Side-chain changes in a minibinder against a DUF3247 domain-containing protein

The target is a DUF3247 domain-containing protein from Rhodanobacteraceae.

Target sequence: MSKQAPRICTTDADVGRLETLISQLPAHGRVVLSLRNGTTYTGVVKVRASTQVFRDPQGEEGINAVITLESPAAPHGAWNLWLDQVEHVEHLDSGLGGEN

Starting binder sequence: SSSFSETLKIVKKMLREEGFDVDSVDFESKKGVEKYFSAAKKLREKLEKMLESSEDPEDIEEALYVVDFMIEEAEYMLKRMQ

Predicted complex (target, then binder):
Amino acid sequence: MSKQAPRICTTDADVGRLETLISQLPAHGRVVLSLRNGTTYTGVVKVRASTQVFRDPQGEEGINAVITLESPAAPHGAWNLWLDQVEHVEHLDSGLGGEN
Amino acid sequence: SSSFSETLKIVKKMLREEGFDVDSVDFESKKGVEKYFSAAKKLREKLEKMLESSEDPEDIEEALYVVDFMIEEAEYMLKRMQ
Repeated sequence: MSKQAPRICTTDADVGRLETLISQLPAHGRVVLSLRNGTTYTGVVKVRASTQVFRDPQGEEGINAVITLESPAAPHGAWNLWLDQVEHVEHLDSGLGGEN
Repeated sequence: SSSFSETLKIVKKMLREEGFDVDSVDFESKKGVEKYFSAAKKLREKLEKMLESSEDPEDIEEALYVVDFMIEEAEYMLKRMQ
């Protein structure tokens, strides 16, 4: 069964940007994500994201990734966000950017 | 050790026992976030005292991690709200 995403990345540059963002989001990292639409989300990274193949609403295949941020402010305890929409990553503490 | 989500549930229970309901906080309201920040700081103080006398600190340290995140989160939100 194919996975669906609202958008996909199809160029090496866009996929590379996804991978750069993933490298900034270690599990247990305390982060603020700024999305392209100006919205911010604060949370703790539950698990390191990975790029995967998705189909968009037009049926085209491409790459995207989902990041799960846990937070008291989030409905049901976590937000699930598409990394193609993330513009900037800020770290809330410098001592806890751990490895996976 | 517990996951962040499991520990967060425990921390929310501790706060409710102190009279503060995290799930009712309006995180778009400066006043709501200020109350959340104050409640988290009070719980942090309690947890630190518990840590001083605990022979098995791991659960307390996990709770402190979550409470420290709450404080950092609230500080960030308040800076943006002016």

Every structure described here, and every gain, loss or lack of effect, is computed rather than measured.

The first design makes the change Glu73→Phe in the starting binder, which is the baseline until a design improves on it. Glu73, on helix 3, touches target Thr42 and hydrogen-bonds to Ser71. In this model, the binder appears worse at binding. Phe73 contacts target Thr42, Pro72 and Ala73 but cannot keep the hydrogen bond, suggesting that this spot favors a polar partner.

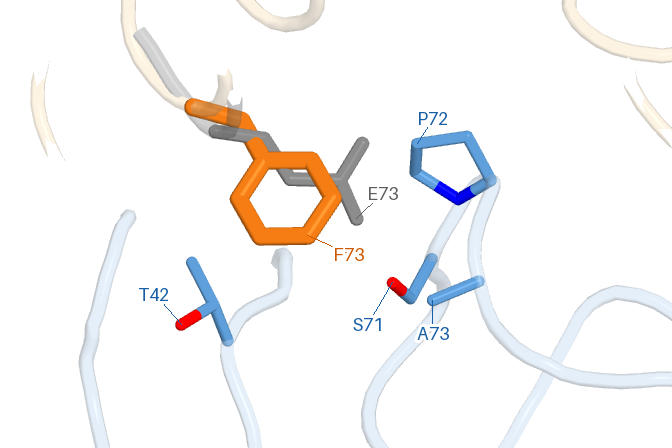
Glu73→Phe near target Thr42, Ser71, Pro72 and Ala73, with the old side chain gray, the new one orange and target residues blue. Dashes in these pictures mark polar contacts in a single prediction; the text follows the consensus of the predictions, so the two can differ.

Tyr76→His and Met77→Leu come together on helix 3, where Tyr76 rests on target Val32 and Leu92 and Met77 grazes Ala73. With both in place, predicted binding stays level. His76 keeps both partners, perhaps explaining the tolerance, while Leu77 makes no lasting contact. Neither is retained.

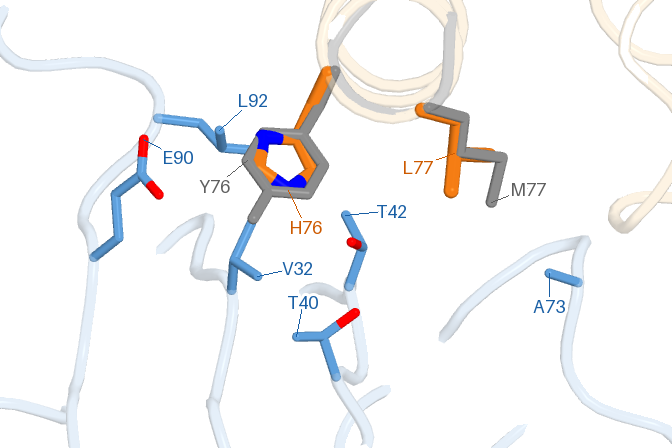
Tyr76→His and Met77→Leu near target Val32, Ala73 and Leu92.

Ser5→Phe replaces a helix 1 hydroxyl that hydrogen-bonds to target Glu70. The variant's affinity is estimated to be lower than the baseline's. Phe5 lies against target Gly77 instead, probably a poor exchange for a bond to a carboxylate.

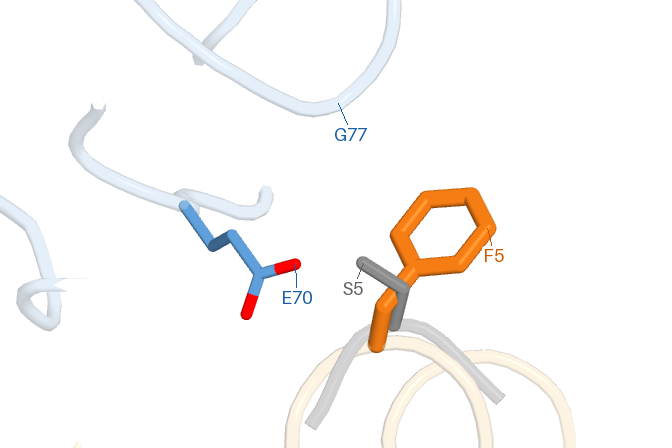
Ser5→Phe near target Glu70 and Gly77.

The next design pairs Phe69→Trp with Arg80→Gln. Phe69, on helix 3, sits against target Arg30, Thr42, Gly43, Val44 and Pro72, whereas Arg80 has no persistent partner. Predicted binding deteriorates sharply, and the binder cannot be placed reliably on the target. The larger indole may not fit, although the two changes are not separated.

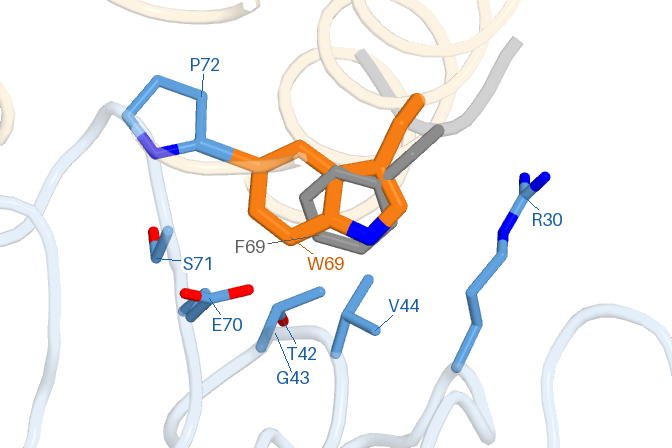
Phe69→Trp near target Arg30, Thr42, Gly43, Val44 and Pro72.

Tyr76→Asn removes the ring that covers target Val32 and Leu92. The modelled binder appears to bind less well. Asn76 hydrogen-bonds to target Thr42 but reaches neither nonpolar residue, and the lost coverage seems to outweigh the new bond.

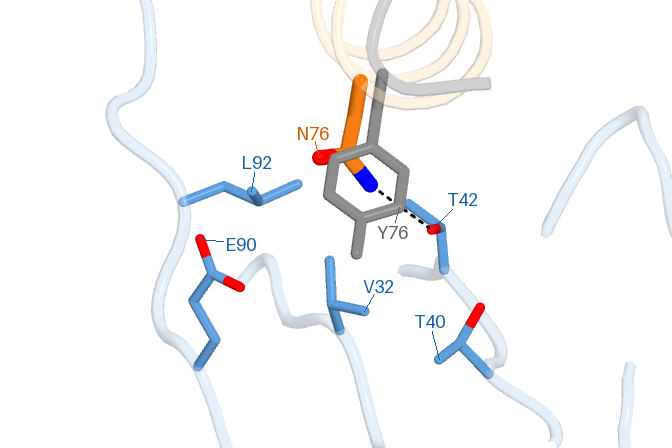
Tyr76→Asn near target Val32, Thr42 and Leu92.

Phe4→Gln alters a helix 1 residue that leans on target Val44 and Glu70. With glutamine in place, computed binding falls steeply and no dependable binding arrangement emerges. A flexible amide is probably a poor substitute for a broad, water-excluding ring over the valine.

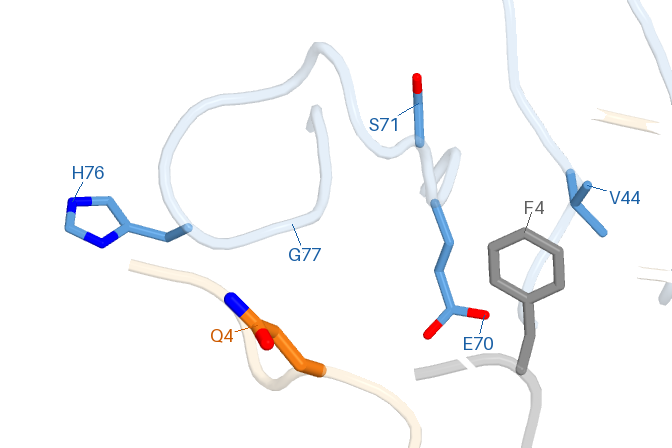
Phe4→Gln, overlaid on the baseline's pose, near target Val44 and Glu70.

Phe69→Tyr adds a hydroxyl to the ring lying between target Arg30, Val44 and Pro72. Affinity is estimated to be below the baseline's. Tyr69 keeps the old contacts and adds hydrogen bonds to the backbone of target Thr42 and Gly43. These may not repay the cost of taking the hydroxyl out of water in a close-fitting site.

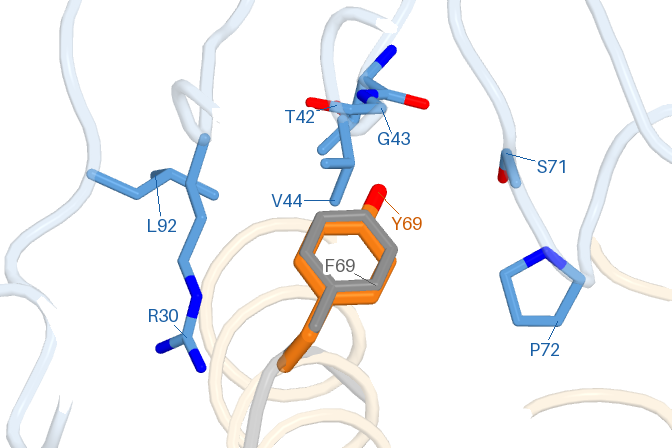
Phe69→Tyr near target Arg30, Thr42, Gly43, Val44 and Pro72.

Val22→Arg is combined with Glu73→Gln. Val22, in a loop, only brushes target Pro72, while Glu73 engages Thr42 and Ser71. Predicted binding deteriorates. Arg22 hydrogen-bonds to the backbone of target Pro72 and Ala73, and Gln73 keeps its partners and adds a bond to the Thr42 backbone. However, binder Phe27 loses target Pro72, and binder Tyr65 and Glu72 loosen their hold on Arg30. The arginine may disturb neighboring packing, but neither change is isolated.

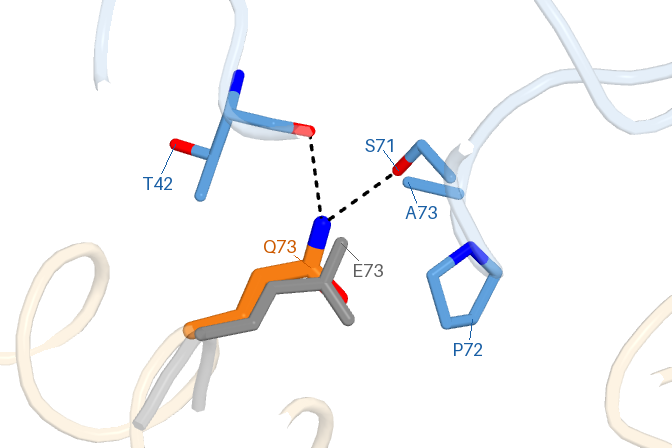
Glu73→Gln near target Thr42, Ser71, Pro72 and Ala73.

Tyr65→Phe removes a hydroxyl on helix 3. Tyr65 lies against target Arg30, bonds to it through its own backbone, and hydrogen-bonds to the backbone of His28. In this model, the binder appears far better at binding. Phe65 gives up those bonds and rests on target Arg30 and Val44. Freed of its hydroxyl, the ring probably settles more snugly onto nonpolar surface. This design becomes the baseline.

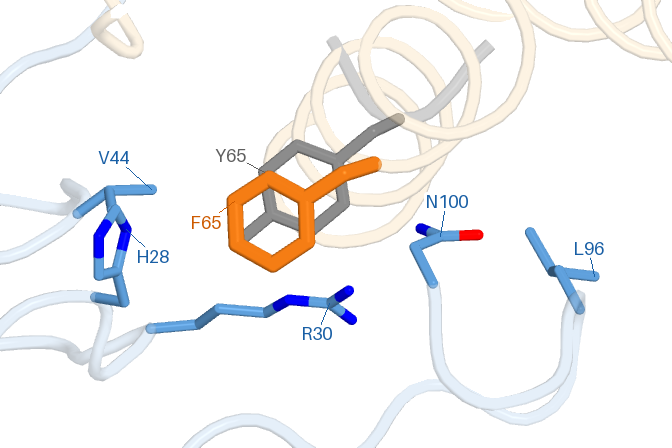
Tyr65→Phe near target His28, Arg30 and Val44.

Phe69→Asp replaces the central ring, which now touches target Ser71 as well as Arg30, Thr42, Gly43, Val44 and Pro72. With aspartate in place, predicted binding falls heavily, and the binder's position becomes uncertain. A short, charged side chain would leave the site unfilled and be costly to bury.

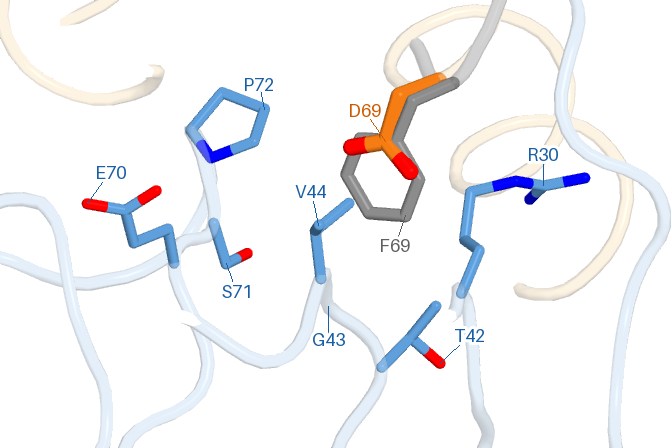
Phe69→Asp near target Arg30, Thr42, Val44, Ser71 and Pro72.

Tyr76→His is now made alone, in a baseline where Tyr76 contacts only target Val32. The variant's affinity is estimated to be much lower. His76 still touches that valine, and binder Glu72 stops packing against target Arg30, but that loss also accompanied the neutral pairing with Met77→Leu. The contacts do not explain the difference, which may depend on residue 65 or 77 of the binder.

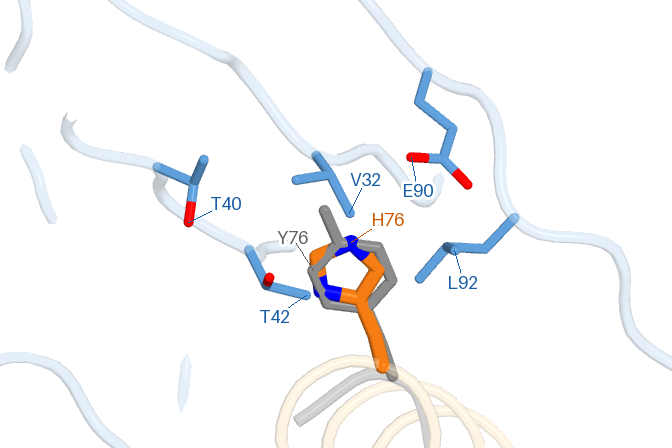
Tyr76→His near target Val32, Thr42 and Leu92.

Leu8→Ile is paired with Arg80→Ser. Leu8, on helix 1, presses on target Pro72, and Arg80 now skims Thr40. Computed binding deteriorates. Ile8 touches target Ser71 and Pro72, binder Lys12 also reaches Pro72, and Ser80 has no regular partner. Meanwhile, binder Phe27, Phe65 and Glu72 lose their packing against target Pro72, Val44 and Arg30, respectively. The branched isoleucine may shift the fit, though the serine could contribute.

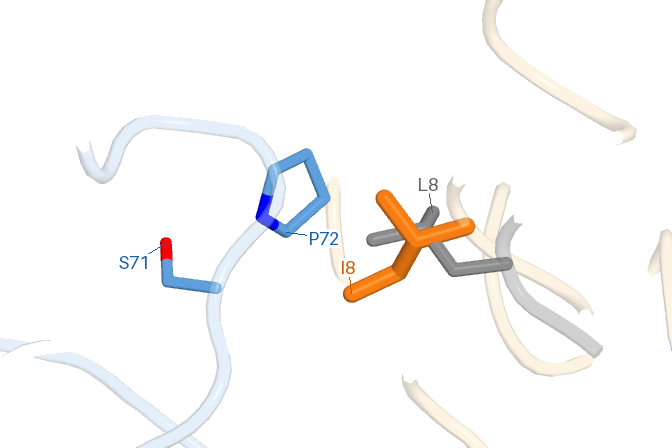
Leu8→Ile near target Ser71 and Pro72.

Glu73→Lys reverses the charge facing target Thr42 and Ser71. The modelled binder appears far worse at binding, with no convincing placement on the target. Lysine is longer and cannot accept hydrogen bonds, so it probably suits these hydroxyl-bearing residues poorly.

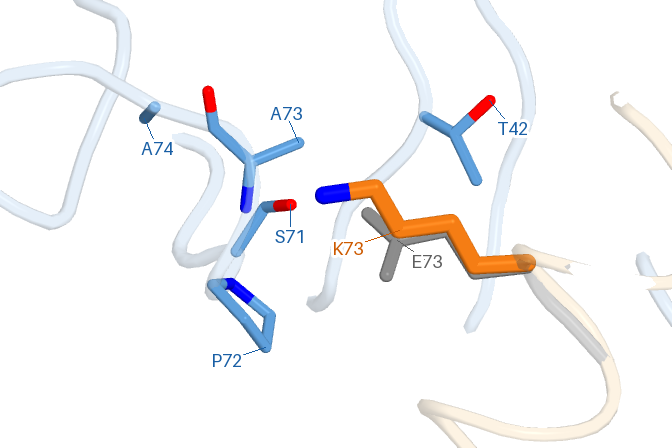
Glu73→Lys, overlaid on the baseline's pose, near target Thr42, Ser71 and Pro72.

Glu45→Lys is combined with Glu73→Gln. Glu45, on helix 2, makes no sustained target contact, while Glu73 touches target Thr42 and bonds to Ser71. With both changes in place, predicted binding rises. Lys45 likewise has no steady partner, but Gln73 hydrogen-bonds to both Thr42 and Ser71. Binder Tyr76 gains target Thr42, and Phe69 lets go of Ser71. An amide that both donates and accepts may suit this site, and the changes also make the binder less negative. Glutamine cannot take sole credit, particularly as its pairing with Val22→Arg fared worse. Both changes enter the baseline.

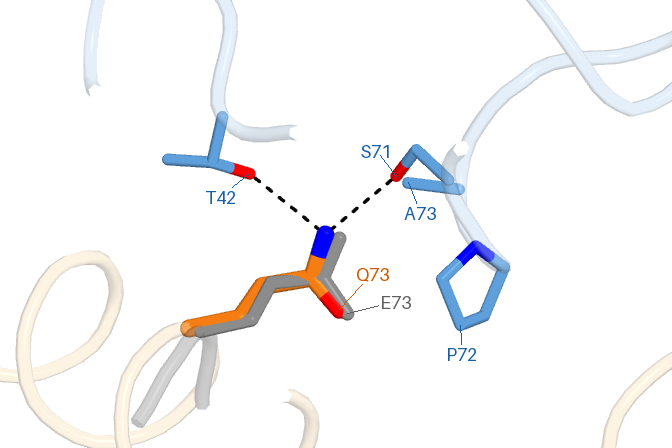
Glu73→Gln near target Thr42, Ser71, Pro72 and Ala73.

Glu72→Ile replaces a helix 3 residue that forms a salt bridge with target Arg30, bonds to the Ser94 backbone, and touches Leu92 and the like-charged Asp93. Affinity is estimated to be close to the baseline's. Ile72 contacts only target Leu92. Relief of repulsion from Asp93, together with nonpolar packing, may offset the lost polar bonds. Glu72 is kept.

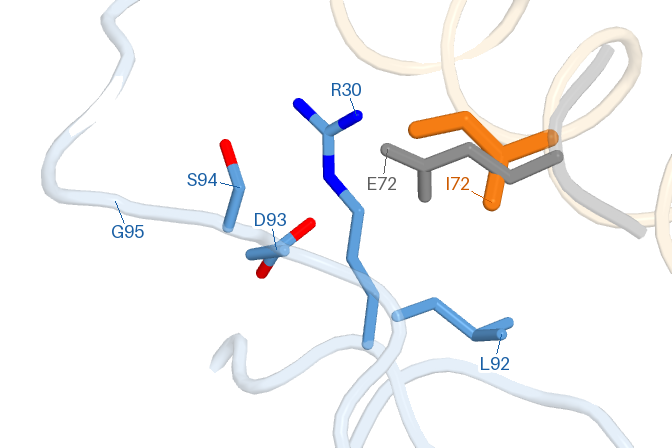
Glu72→Ile near target Arg30, Leu92, Asp93 and Ser94.

Phe4→Ile and Phe27→Leu replace two rings, the first on target Val44 and Glu70 and the second, in a loop, on Pro72 and Ala73. Predicted binding deteriorates greatly. Ile4 keeps its partners and adds a bond from its backbone to Glu70, while Leu27 retains only Ala73. Binder Ser3 and Met70 gain contacts, but Gln73 loses its bond to target Thr42 and Tyr76 its packing there. The smaller side chains may let the binder shift, though their effects cannot be told apart.

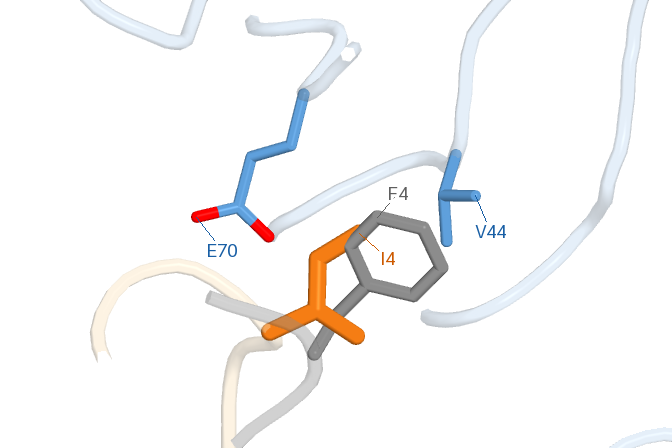
Phe4→Ile near target Val44 and Glu70.

The best design overall carries Glu45→Lys, Tyr65→Phe and Glu73→Gln. It is predicted to bind far better than the starting binder, with a confidently modelled interface.

Final binder sequence: SSSFSETLKIVKKMLREEGFDVDSVDFESKKGVEKYFSAAKKLRKKLEKMLESSEDPEDIEEALFVVDFMIEQAEYMLKRMQ

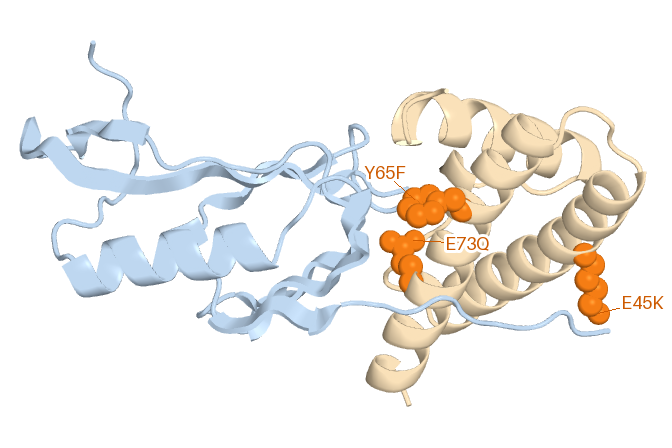
The final complex, with the target pale blue, the binder pale orange and side chains that differ from the start as orange spheres.

The predictions favor phenylalanine at binder positions 65 and 69, covering target Arg30 and Val44, with Phe69 extending across Thr42 and Gly43 to Pro72. Tyrosine is less suitable at either position despite its hydrogen bonds. They also favor keeping Phe4 over target Val44 and Tyr76 over Val32, while binder Leu8, Phe27 and Tyr36 surround target Pro72 in the best model. Polar side chains suit position 5, where serine bonds to target Glu70, and position 73, where glutamine, tested only alongside other changes, bonds to Thr42 and Ser71. Position 72 tolerates glutamate or isoleucine. The predictions argue against charge or added bulk at 69, lysine or phenylalanine at 73, phenylalanine at 5, and smaller or more polar replacements for the rings at 4 and 76.